User: The target is the DNA-binding protein G5P from Inoviridae sp.

Target sequence: MRIGKMTKLKITLTGDSARTLQSKRTGKDFQILDVYVHASAPYPEKIAIFEDPRLPRGVYDVPVRFEIQNSRLEVRFDFKNAVVVESK

Starting minibinder sequence: SNHLSTPDDFINDFKDLKRDLIKSPDFNQEVLNILTEGIDILYGYKADAYNDRIVLRGLRRLLRLLKRIRAAKPTDITDDAIDVVETLIEALS

Advisor: All structures and outcomes here are computed predictions, with no experimental check.

User: What's the binding verdict on glycine in place of the binder's Thr6?

Advisor: Unfavorable: predicted binding is weaker. Thr6 sits in a loop against the target's Phe30 and Phe50, and with glycine the binder has no reliable placement. Losing the side chain probably uncovers those rings and loosens the loop.

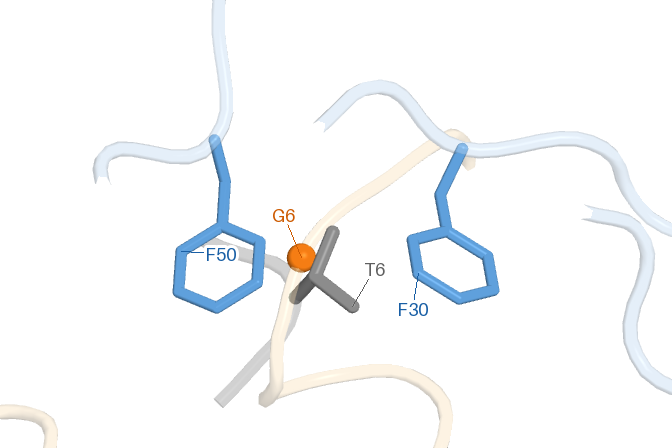
Glycine in place of Thr6, with the old side chain gray, the new residue orange, and target Phe30 and Phe50 blue. The close-ups each come from a single predicted structure, whose polar contacts are dashed; some don't hold up in repeat predictions, and the text doesn't count them.

User: Does threonine in place of Lys15 raise, lower or preserve binding?

Advisor: It lowers predicted binding. Lys15, in the first helix, has no consistent target contact, so the contacts don't explain why this design's docking becomes uncertain.

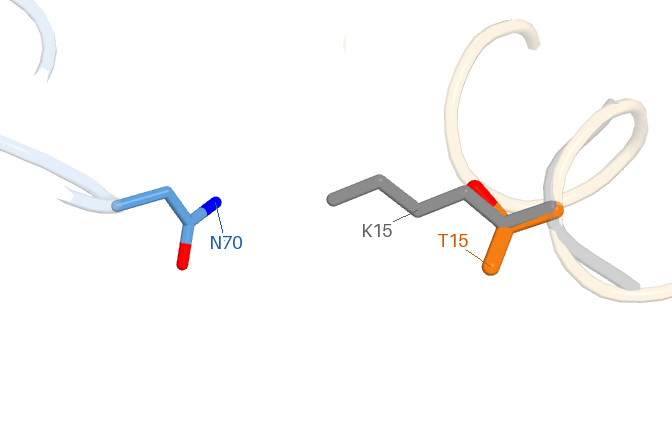
Threonine in place of Lys15, overlaid on the working design's pose, with target Asn70.

User: Should glutamine in place of Tyr43, together with aspartate in place of Leu92, go into affinity maturation?

Advisor: No; the pair is predicted to undermine binding. Tyr43, in the second helix, rests against target Arg72, while Leu92, in the fourth, grazes target Ile32 and Ala48. No dependable complex emerges with the polar replacements, and either could be responsible.

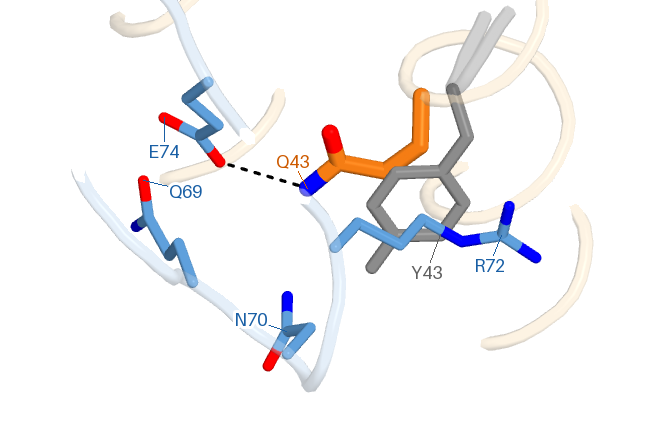
Glutamine in place of Tyr43, with target Gln69, Asn70, Arg72 and Glu74.

User: In what direction, if any, does isoleucine in place of Leu92 move binding?

Advisor: Downward, in the prediction. Leucine's light contact with target Ile32 and Ala48 gives way to an uncertain arrangement. Both side chains are hydrophobic, so isoleucine's branching near the backbone may suit this helix less well.

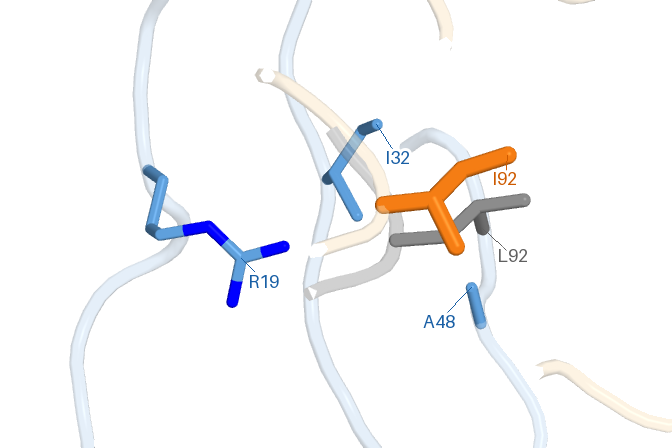
Isoleucine in place of Leu92, with target Arg19, Ile32 and Ala48.

User: Does glutamine in place of Glu86 strengthen the binder's hold?

Advisor: No, modelled binding gets weaker. Glu86, in the fourth helix, forms a salt bridge with target Lys24. Glutamine keeps the size but removes the charge, which may be why the binder no longer docks convincingly.

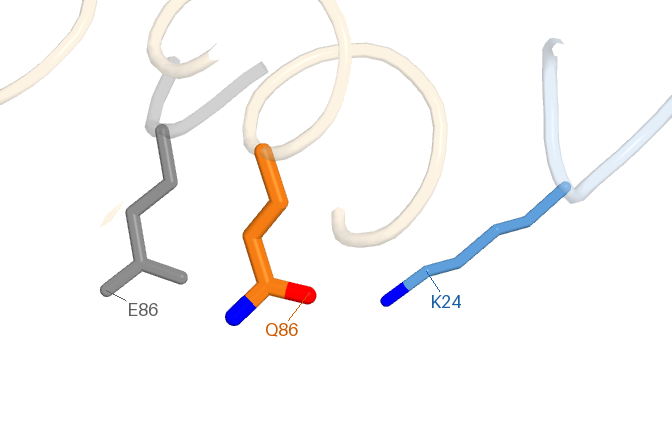
Glutamine in place of Glu86, with target Lys24.

User: Say we put tyrosine in place of Asp80. Gain, loss or no real change?

Advisor: A predicted loss. Asp80, in the fourth helix, only brushes target Arg25, and the tyrosine design cannot be placed reliably. A negative charge may suit that arginine's surroundings better than a bulky ring.

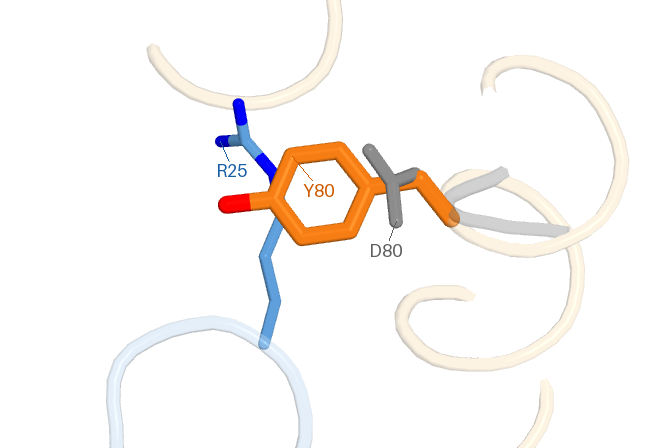
Tyrosine in place of Asp80, overlaid on the working design's pose, with target Arg25.

User: What's the verdict on arginine in place of Tyr43?

Advisor: Unfavorable: weaker binding is expected. Tyrosine lies against target Arg72, whereas arginine leaves the binding geometry unresolved. Losing the ring may be the cost, perhaps compounded by repulsion between positive charges.

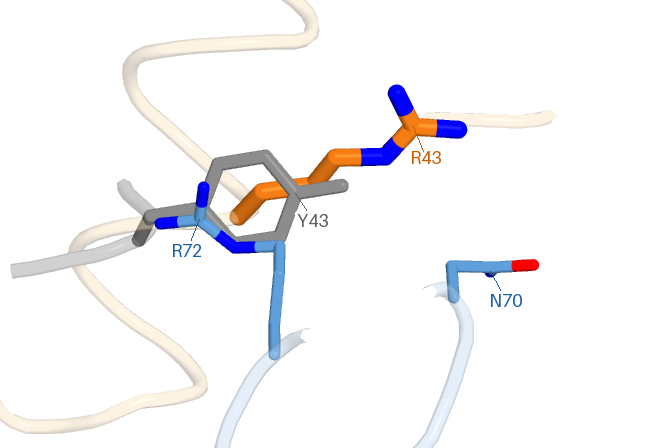
Arginine in place of Tyr43, with target Asn70 and Arg72.

User: Does tryptophan in place of Ser93 raise, lower or preserve binding?

Advisor: It lowers computed binding. Ser93, the binder's last residue, scarcely reaches target Arg19. The tryptophan design has no trustworthy placement, and such a faint original contact doesn't explain why.

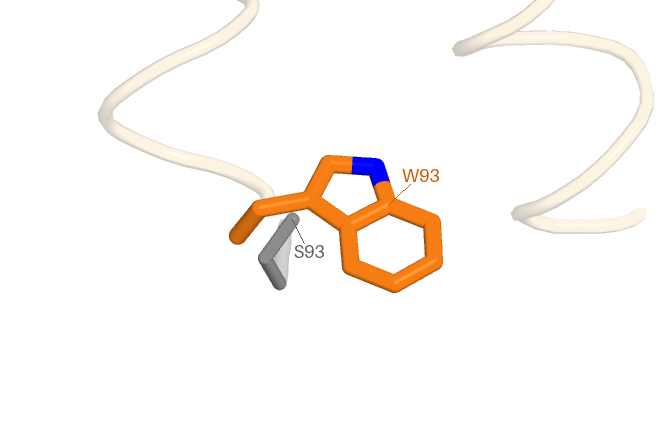
Tryptophan in place of Ser93, with no target residue close enough to draw.

User: Should methionine in place of Tyr43 go into affinity maturation?

Advisor: No; it seems to undermine binding in the prediction. No clear docking replaces the one with tyrosine against target Arg72. Since arginine also fares worse, as does glutamine in a double mutation, the site plausibly prefers a flat aromatic ring to a flexible chain.

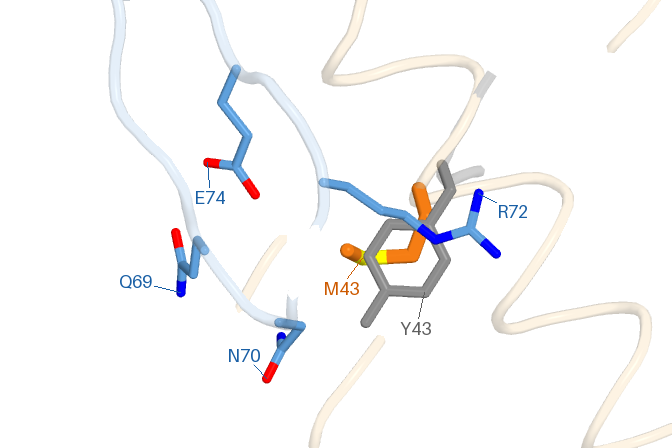
Methionine in place of Tyr43, with target Gln69, Asn70, Arg72 and Glu74.

User: Which way, if any, does leucine in place of Asp13 move binding?

Advisor: Downward, as modelled. Asp13, in the first helix, nestles against target Arg25 in a salt bridge. Leucine cannot pair with that charge, a likely reason the complex becomes uncertain. The starting sequence remains the working design.

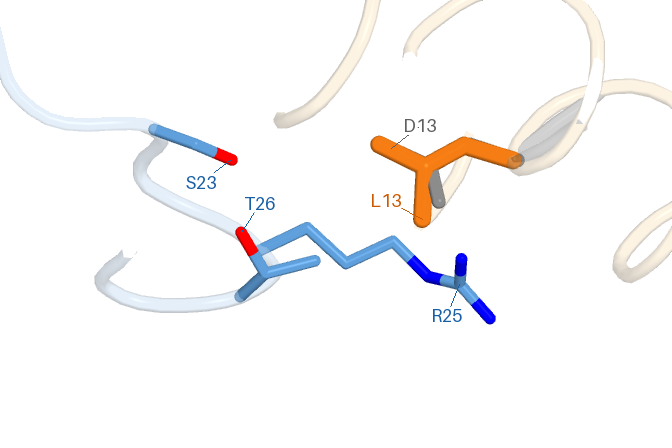
Leucine in place of Asp13, overlaid on the working design's pose, with target Ser23, Arg25 and Thr26.

User: Does methionine in place of Ser5 strengthen the binder's hold?

Advisor: Yes, predicted binding is far stronger, and this becomes the working design. Ser5, in the opening loop, has no lasting target contact. Methionine lies against target Ser23 and Lys28, and its backbone hydrogen-bonds to that of target Asp29. The longer side chain may anchor the loop along the target's strand.

Elsewhere, binder Phe10 gains contact with target Phe50, binder Tyr50 meets target Phe77, and binder Lys46 adds a backbone hydrogen bond with target Val75. Binder Leu17 loses contact with target Arg25.

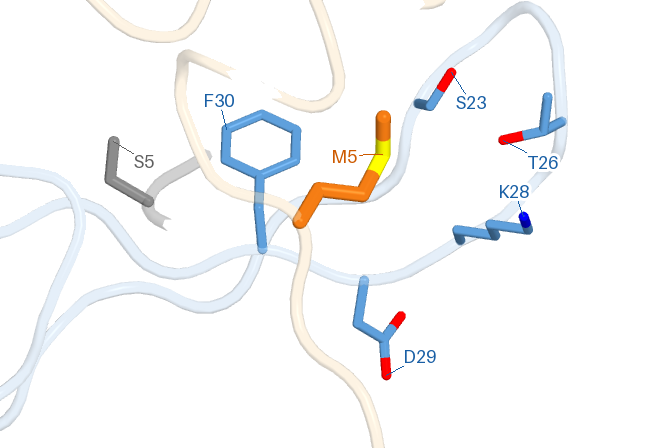
Methionine in place of Ser5, with the old binder overlaid on the new pose beside target Ser23, Lys28, Asp29 and Phe30.

User: Say we put asparagine in place of Asp52. Gain, loss or no real change?

Advisor: A predicted gain, so it joins Met5 in the working design. Just before this mutation, Asp52, in the third helix, only skims target Lys46 and Ala48. Asparagine settles against target Ile47 and Ala48 and hydrogen-bonds to the latter's backbone. A neutral amide probably sits more easily near the target's negative Asp34. Binder Met5 also reaches target Phe30, while binder Tyr50 leaves target Phe77.

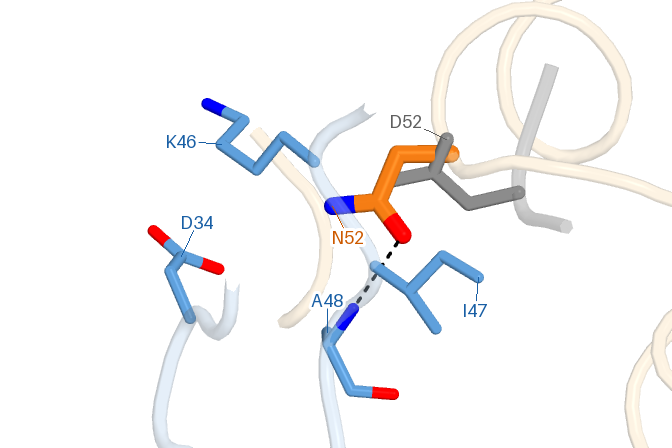
Asparagine in place of Asp52, with target Asp34, Lys46, Ile47 and Ala48.

User: What's the verdict on glycine in place of Asp48, together with phenylalanine in place of Leu92?

Advisor: Favorable: much stronger predicted binding, and both enter the working design. Leu92 hardly meets target Ala48, whereas phenylalanine presses against target Ala48 and Phe50. In a binder loop, Asp48 rests on target Val75, which glycine only grazes. Binder Asn52 also gains a backbone hydrogen bond with target Lys46. The ring may fill a hydrophobic gap while glycine lets the loop adjust, but neither mutation can be credited separately.

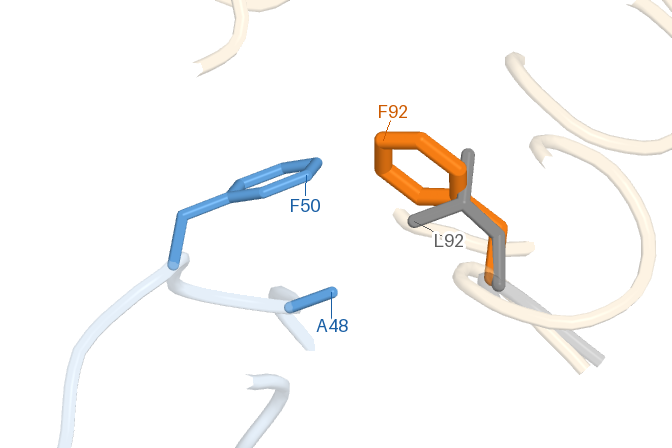
Phenylalanine in place of Leu92, with target Ala48 and Phe50.

User: Does asparagine in place of Asp83, with glutamate in place of Ser93, raise, lower or preserve binding?

Advisor: The pair preserves predicted binding and is not carried forward. Either residue at 83, in the fourth helix, lies against target Lys24 and Arg25, and either at 93 just brushes target Arg19 and Asp34. The unchanged contacts fit the outcome.

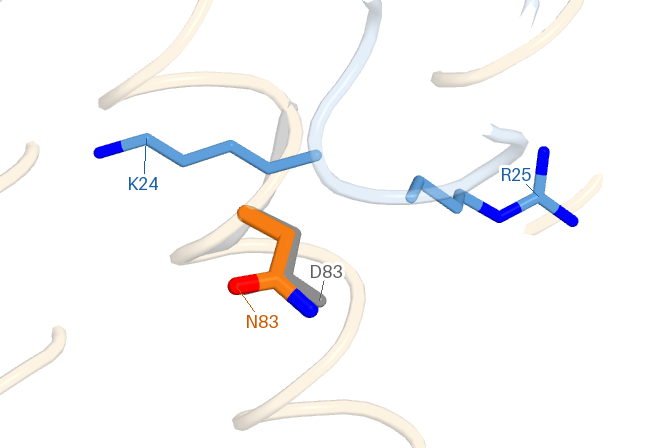
Asparagine in place of Asp83, with target Lys24 and Arg25.

User: Should histidine in place of Glu90 go into affinity maturation?

Advisor: Optional; modelled binding seems unaffected, and Glu90 stays. Both side chains lean on target Leu21 from the fourth helix, suggesting that surface contact matters more than charge here.

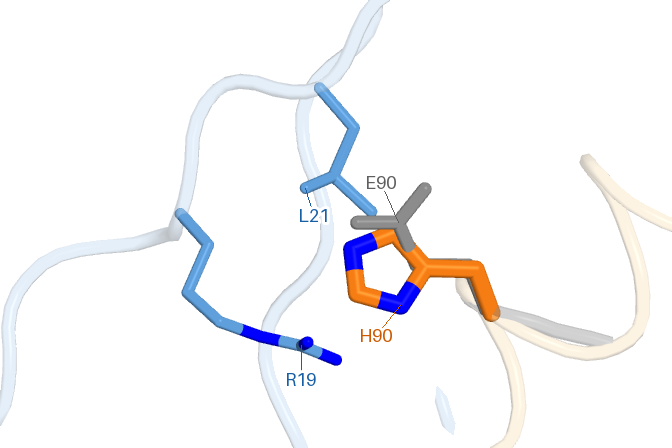
Histidine in place of Glu90, with target Arg19 and Leu21.

User: In what direction, if any, does asparagine in place of Leu4 move binding?

Advisor: Predicted binding stays about level, so Leu4 remains. From the opening loop, leucine touches target Asp29, Phe30 and Gln31. Asparagine keeps the Phe30 contact and hydrogen-bonds to Gln31's backbone, while binder Asp80 loses contact with target Arg25. The new bond may offset the lost packing.

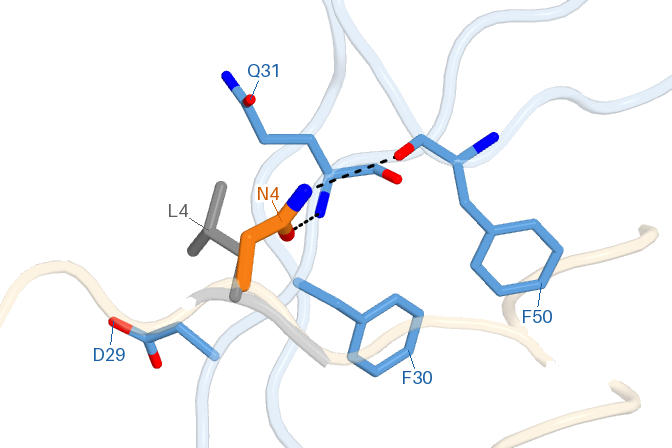
Asparagine in place of Leu4, with target Asp29, Phe30, Gln31 and Phe50.

User: Does glutamate in place of Asp80 strengthen the binder's hold?

Advisor: No, computed binding stays roughly where it is, and Asp80 is kept. Aspartate already rests against target Arg25, and the longer glutamate forms a salt bridge with it. The cost of ordering and desolvating that side chain may cancel the benefit.

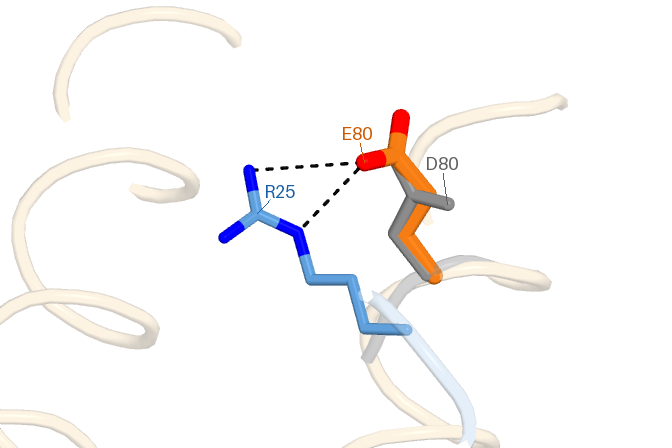
Glutamate in place of Asp80, with target Arg25.

User: Which design is best overall?

Advisor: The working design carrying Met5, Gly48, Asn52 and Phe92, which has a confidently modelled interface and far stronger predicted binding than the start.

Its sequence: SNHLMTPDDFINDFKDLKRDLIKSPDFNQEVLNILTEGIDILYGYKAGAYNNRIVLRGLRRLLRLLKRIRAAKPTDITDDAIDVVETLIEAFS

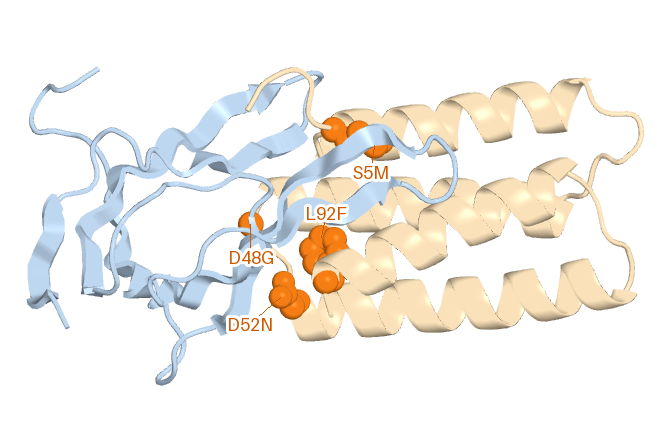
The final complex, with the target pale blue, the binder pale orange and the mutated side chains as orange spheres.

User: What does this target want from a binder?

Advisor: The predictions favor hydrophobic cover for target Phe30, Ala48 and Phe50, supplied by binder Met5, Pro7, Phe10, Tyr45 and Phe92, though support for Phe92 comes only in combination with Gly48. They also favor hydrogen bonds to the backbone of the target's strands, from binder Met5, Tyr45, Lys46, Thr87 and a neutral Asn52, which also bonds to target Asp34 in the best design.

Acidic side chains at binder positions 13 and 86 suit target Arg25 and Lys24, and tyrosine at 43 suits target Arg72. Binder positions 4, 83 and 90 appear more tolerant.

Judged in the starting design, the predictions disfavor removing those two acids or that tyrosine, as well as glycine at 6, threonine at 15, isoleucine at 92, and bulky aromatics at 80 or 93.